# Minibinder contacts on C-type lectin domain family 2 member L

This site asks a binder to cover exposed hydrophobic side chains while satisfying the polar and positively charged groups around them. Burying a greasy surface is generally favorable, but stripping water from a nearby charge without offering it a partner is costly. The target was C-type lectin domain family 2 member L, isoform X3, from neognath birds, and the sequence may represent only part of the protein.

Target sequence: MCLETGQPTRGASWDSPALLDLEPCPDDWLYYKRKCYYHSGSVADWNSSQKFCSDFGASLAVIDHPQDLEFIVYRMRTIDFWIGLQKTENKFFWVNGESLNTNLFHVNISDDGDCVHINSAFVSTKKCSSQRNWLCTLGQFDPKTIS

Starting minibinder, 94 residues: MKIEEIREEIEKTLGIKAEIHGSGGEEDKIDGEYDESSIGAKIGKKEFLIAYNIKNNQIVLLDFNDGKSYSYKEPAEKALKKVLEILKKAKKEQ

Predicted starting complex, target first:
Amino acid sequence: MCLETGQPTRGASWDSPALLDLEPCPDDWLYYKRKCYYHSGSVADWNSSQKFCSDFGASLAVIDHPQDLEFIVYRMRTIDFWIGLQKTENKFFWVNGESLNTNLFHVNISDDGDCVHINSAFVSTKKCSSQRNWLCTLGQFDPKTIS
Amino acid sequence: MKIEEIREEIEKTLGIKAEIHGSGGEEDKIDGEYDESSIGAKIGKKEFLIAYNIKNNQIVLLDFNDGKSYSYKEPAEKALKKVLEILKKAKKEQ
């Protein structure tokens, strides 16, 4: 007893190949490896950037592997943005609560701040009050870390 | 080394225009300059981004033509020579 009513929209084609029943990426977000990414057109401090992402049920970006970062920079032609990584007591934690995998990522430590941004291929600390573009992710967000 | 010196060396060596990009708030500037900057360089249809961090004296080259990046552990003065060789090869292949 399948509901095979004529597809009213393009949504039906999206359902066929996905093993997920999650919503598609919002308009203007980039789909990559089961995650949606949004690059801001404006600048804000880290906390305001995180709030923006949270309003969409997303977060500042959690990057699984350095190669994902290279793809994002390449595809979006964006060179400087906040990600969802902060320093606490000399350790780095993603906004989803996971520790940074230091075997995969090297963060350039600066005494300037506890928030982390990407500048081209540099992963660096900056003062959280600094204003820059930001990157949101949706789809890897752990529900138990929703705030 | 300063990002302007890097830009000048790229332009001189390759005979191209290169633009400096800085970002961040005013509080991130040191003596009126950002401590992390990048240089966009276009050679024909090939695009490159040369990123420089003053505090670490580090260069990273992003090759937008195949998605590869080159992170250099040596000081920027030595890394720039390697970057210039890559850019020269790209220009020769035009």

All structures and binding outcomes here came from computation, and none was measured.

In the starting model, the binder's strands lay across target I79, A121 and F122, while its acidic loop residues reached target R77, K126 and R132. Each candidate was made from the best design so far and compared with it, and only candidates that improved on it were carried forward.

## The polar contacts and the strands beside them

D28P/A51S/F64W lowered computed binding relative to the start. Binder D28, in a loop, had hydrogen-bonded to target S130 and formed a salt bridge with R132. Binder A51 had rested on target F122, and binder F64 on target V73, Y74 and R77. The candidate could not be placed reliably, so the lost charge, added polarity and larger ring all remained suspects.

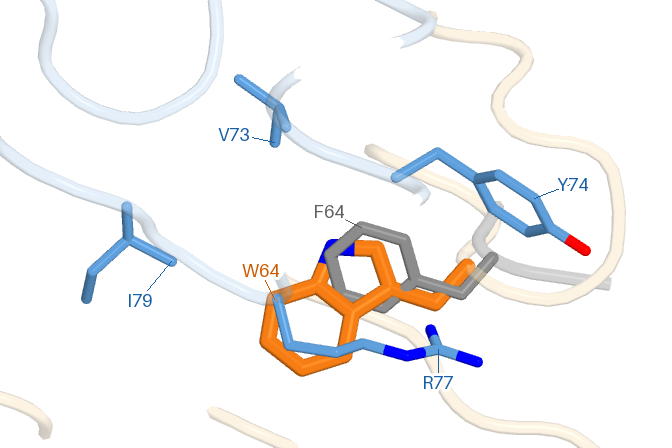
F64W overlaid on the earlier pose near target V73, Y74, R77 and I79, with the old side chain gray, the new one orange and target residues blue. Throughout, dashed lines are the polar contacts of just the one model drawn; the text follows the consensus of the predictions, so the two can differ.

With G24M/E36W/N53S, predicted affinity decreased. On the binder's strands, E36 had hydrogen-bonded to target H117 and S124, and N53 had leaned on target F122. Binder G24 had only grazed the surface. No dependable complex emerged, plausibly because a bulky tryptophan cannot accept hydrogen bonds as a carboxylate does.

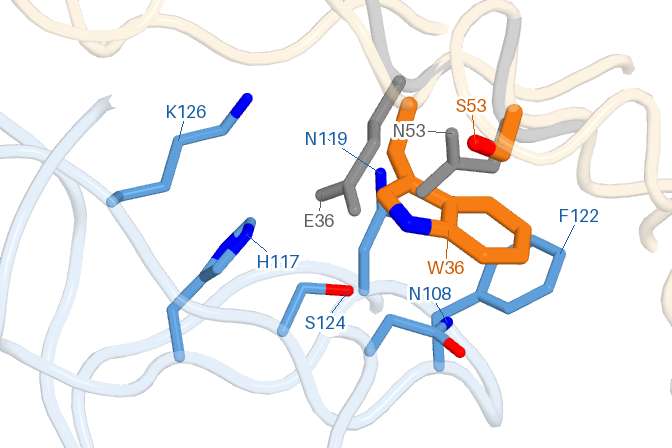
E36W/N53S overlaid on the earlier pose near target N108, H117, N119, F122 and S124.

D35E/S38L/Q58N gave a predicted loss. Binder D35 had paired with target K126, and binder Q58 had hydrogen-bonded to target N108 while touching F122. Changing their lengths may have misaligned these contacts, and leucine added bulk where binder S38 had skimmed target I79 and S120. The new pose was too uncertain to separate these explanations.

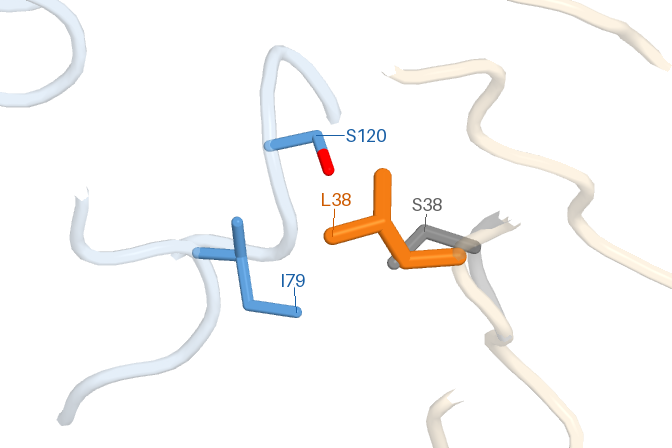
S38L overlaid on the earlier pose beside target I79 and S120.

D28A/D35E/E36D was predicted to impair binding and left the binder's position unresolved. It removed the charge facing target R132 and altered the reach of the acids facing target K126 and H117. Swaps that preserve charge can still disturb geometry.

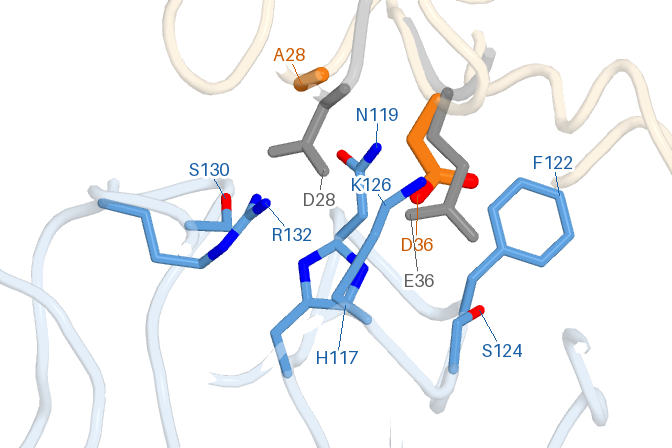
E36D/D28A overlaid on the earlier pose near target H117, S124, K126, S130 and R132.

After E27Q/D28A/E36S, computed binding went down, with no trustworthy placement. Binder E27 had been peripheral, so the likelier costs were removing the partner of target R132 and shortening the side chain that reached target H117 and S124. The start remained the best design so far.

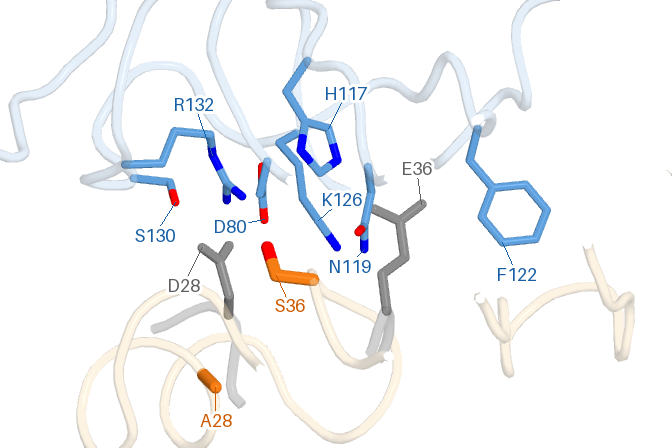
E36S/D28A overlaid on the earlier pose near target H117, N119, S130 and R132.

## The patch around target Y74

S37Q/F64L/G67E increased predicted affinity and became the best design so far. Binder L64 retained the phenylalanine's packing on target Y74 and R77, though not V73. Binder E67 lay against target Y74, which glycine had scarcely reached, while position 37 still only brushed target N119. Elsewhere, binder L62 gained contact with target Y74, and binder E36 and S38 gained hydrogen bonds to target N108 and S120, respectively. Fuller coverage of the tyrosine may have helped, but no swap was tested alone.

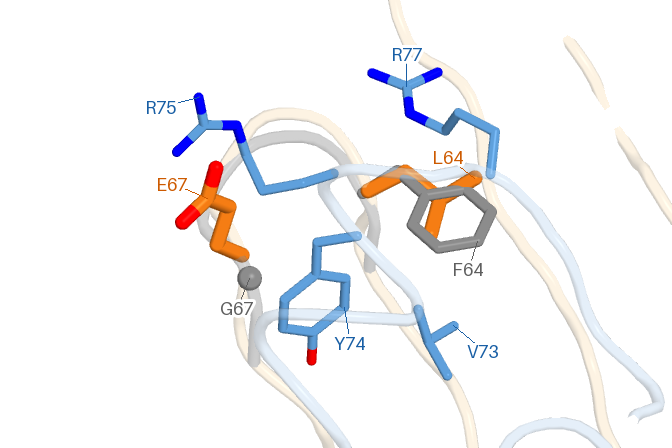
F64L/G67E beside target V73, Y74, R75 and R77.

H21V/D35G/L62D brought a large predicted loss, and the model found no convincing arrangement. Binder H21 had covered target I79, binder D35 had engaged target S110 and K126, and binder L62 had met target Y74. Deleting a salt bridge and putting a charge into a hydrophobic contact could both have been costly.

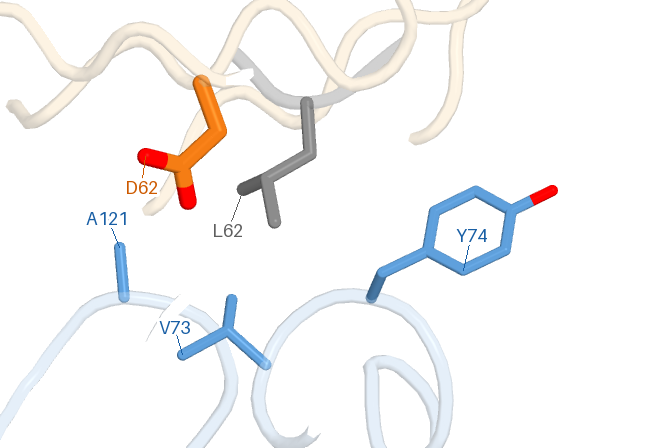
L62D near target V73, Y74 and A121.

For V60L/L62F/E67Y, computed binding went down sharply. Binder V60 had sat against target A121 and F122, with binder L62 and E67 against target Y74. Every swap enlarged a strand side chain, which suggested crowding, although there was no reliable pose to confirm it.

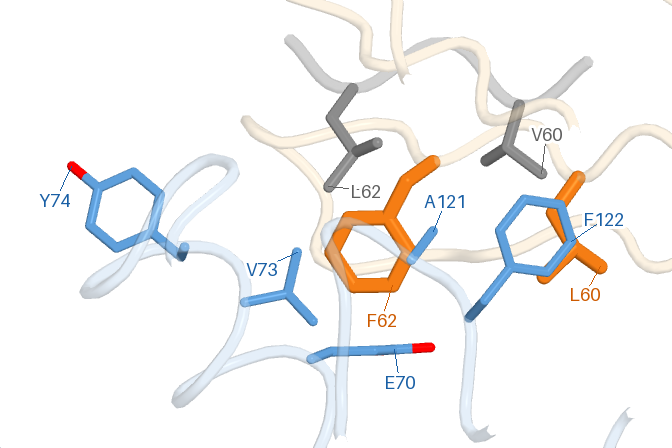
L62F/V60L near target V73, Y74, A121 and F122.

## The loops and the charged rim

S23N/G25P/E47D/N65R was predicted to improve binding, and all four swaps were kept. Binder P25 gained packing against target R132, and the shorter binder D47 preserved the salt bridge to target R77. However, position 23 lost its hydrogen bonds to target D80 and N119, binder L62 left target Y74, and binder D28 came near the like-charged target D80. Binder R65 found no lasting partner. These contacts did not readily explain the gain, though proline may have stiffened the loop.

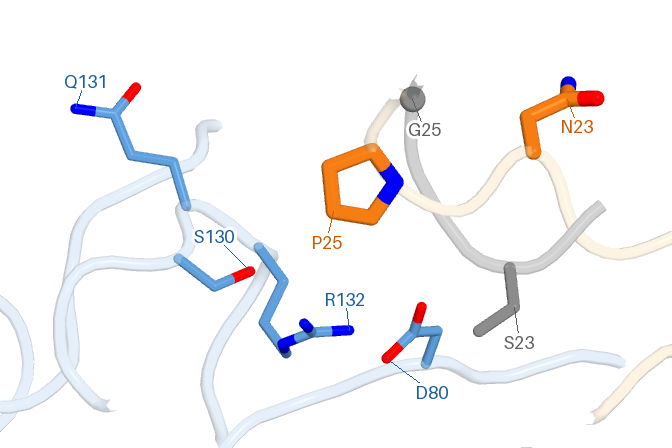
S23N/G25P near target D80, S130, Q131 and R132, with the old binder overlaid on the new pose.

P25T/D28T/D35S/K55R greatly decreased predicted affinity and gave no credible placement. The swaps removed the binder's acids facing target R132 and K126, along with the proline against R132. They also replaced binder K55, which had hydrogen-bonded to the backbone of target S110. Lost charge pairing was a plausible cause.

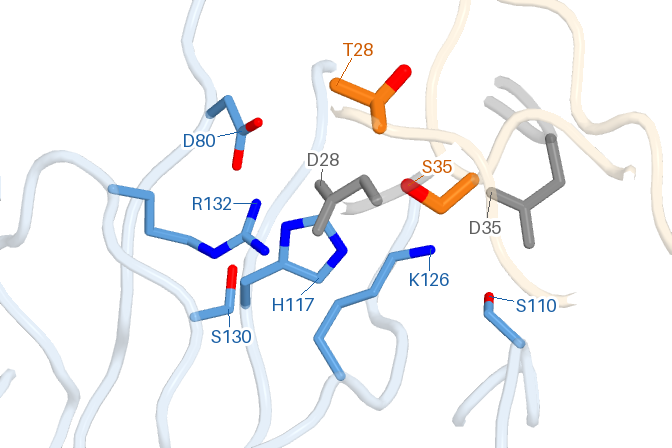
D28T/D35S overlaid on the earlier pose near target S110, K126, S130 and R132.

G22N/N53D/R65D produced a predicted gain and was carried forward. Binder D53 stayed on target F122 and added a hydrogen bond to N108. Binder D65 formed a salt bridge with target R77, a sensible charge reversal beside an arginine, while position 22 stayed out of steady contact. Binder N23 and L49 picked up target I79, and N23 also bonded to target N119. In exchange, binder P25, K55 and N56 lost contacts with target R132, S110 and N108, respectively.

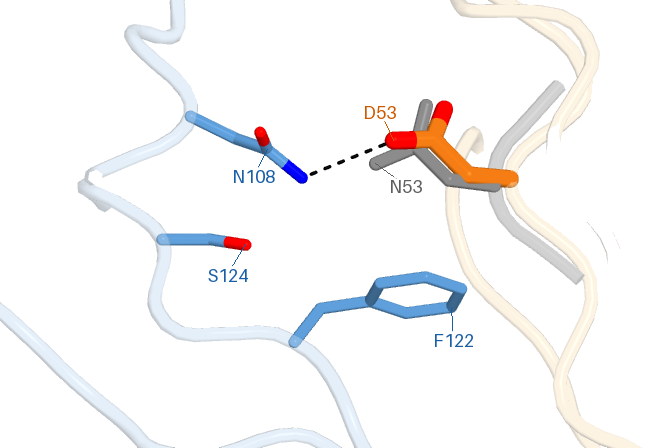
N53D beside target N108, F122 and S124.

With N23P/A76P, computed binding went up, making this the best design so far. Binder P23 gave up the asparagine's contacts with target I79, D80 and N119, and binder E36 lost its hydrogen bond to target N108. Binder position 76, in a helix, had no persistent target contact before or after. The contacts did not account for the improvement, and backbone restraint was only a possibility.

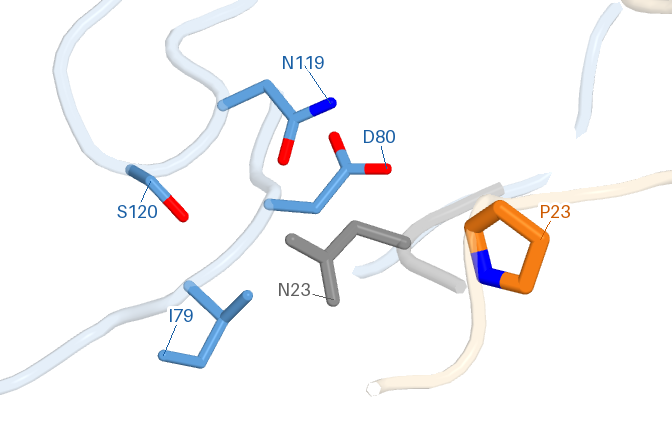
N23P near target I79, D80, N119 and S120.

## The strand face and its flanking loops

S38T/L49V/L62V was predicted to impair binding severely. Binder T38 lost the serine's hydrogen bond to target S120. Binder V49 still touched target I79, while binder V62 kept target Y74 but lost A121. The new side chains all branch close to the backbone, and the valines have less reach than leucine, which probably loosened the fit.

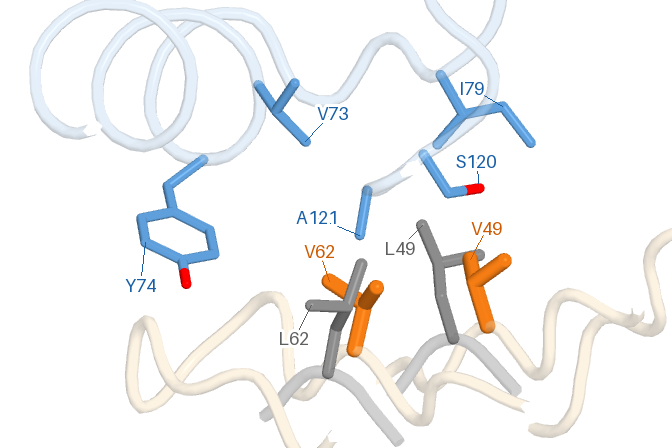
L62V/L49V near target Y74, I79, S120 and A121.

D28P/E67M led to a steep predicted loss, with no well-defined complex. Binder D28 had touched target K126, hydrogen-bonded to S130 and paired with R132, and proline cannot supply those polar interactions. Binder E67 had covered target Y74, so its replacement may also have contributed.

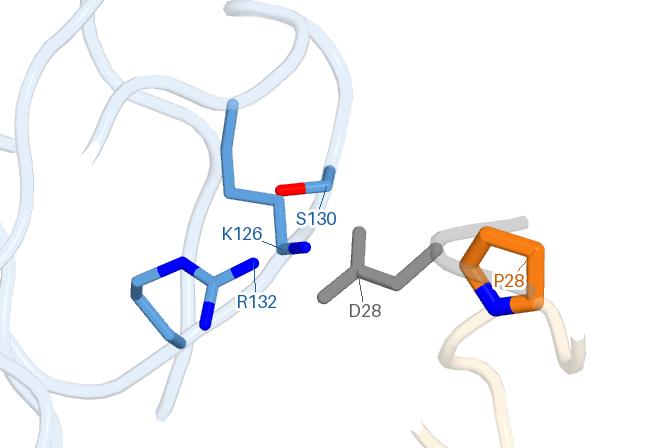
D28P near target K126, S130 and R132.

After K55R/D63P/L64R, predicted affinity decreased markedly. Binder L64 had nestled against target Y74 and R77, with a backbone hydrogen bond to R77. Arginine instead bonded to the backbone of target V73 and M76, and binder E67 lost its packing on target Y74. Binder positions 55 and 63 lost only glancing contacts. Uncovering the tyrosine, adding positive charge near target R77 or distorting a strand with proline could each have mattered.

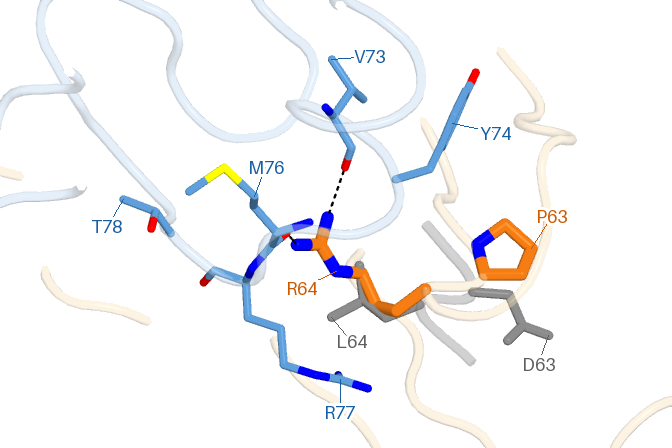
L64R/D63P near target V73, Y74, M76 and R77.

## The interface as a whole

The overall best design was the one completed by N23P/A76P, with predicted binding far better than at the start. Relative to the starting sequence, it carried G22N/S23P/G25P/S37Q/E47D/N53D/F64L/N65D/G67E/A76P.

Final sequence: MKIEEIREEIEKTLGIKAEIHNPGPEEDKIDGEYDEQSIGAKIGKKDFLIAYDIKNNQIVLLDLDDEKSYSYKEPPEKALKKVLEILKKAKKEQ

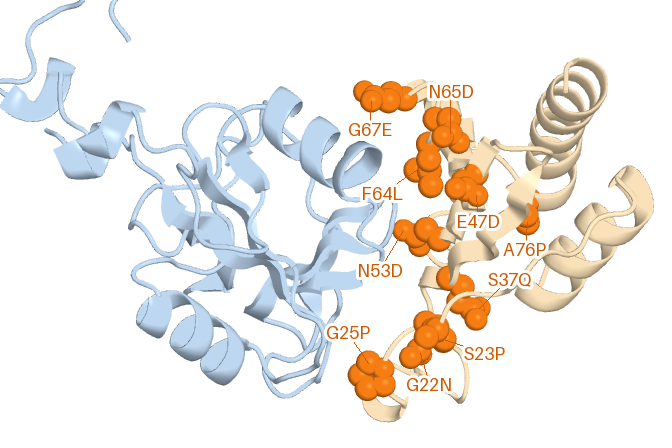
The final complex, with the target pale blue, the binder pale orange and side chains that differ from the start shown as orange spheres.

The predictions favored a closely fitted hydrophobic center. In the confidently modelled final interface, binder H21 and L49 covered target I79, binder A51, Q58 and V60 met target F122, and binder L62, L64 and E67 gathered on target Y74.

Around that center, they favored acids: binder D28 for target S130 and R132, binder D35 for target K126, and binder D47 and D65 for target R77. Further hydrogen bonds ran from binder E36 to target H117, N119 and S124, from binder S38 to target S120, and from binder D53 to target N108.

Because swaps always came in groups, advice on single positions remains an inference. The predictions argued against replacing binder D28, D35, E36 or S38, resizing the aliphatic side chains at 49, 60 and 62, or putting a charge at 62 or 64. They favored snug aliphatic packing, bordered by carboxylates that reached the target's basic and polar groups.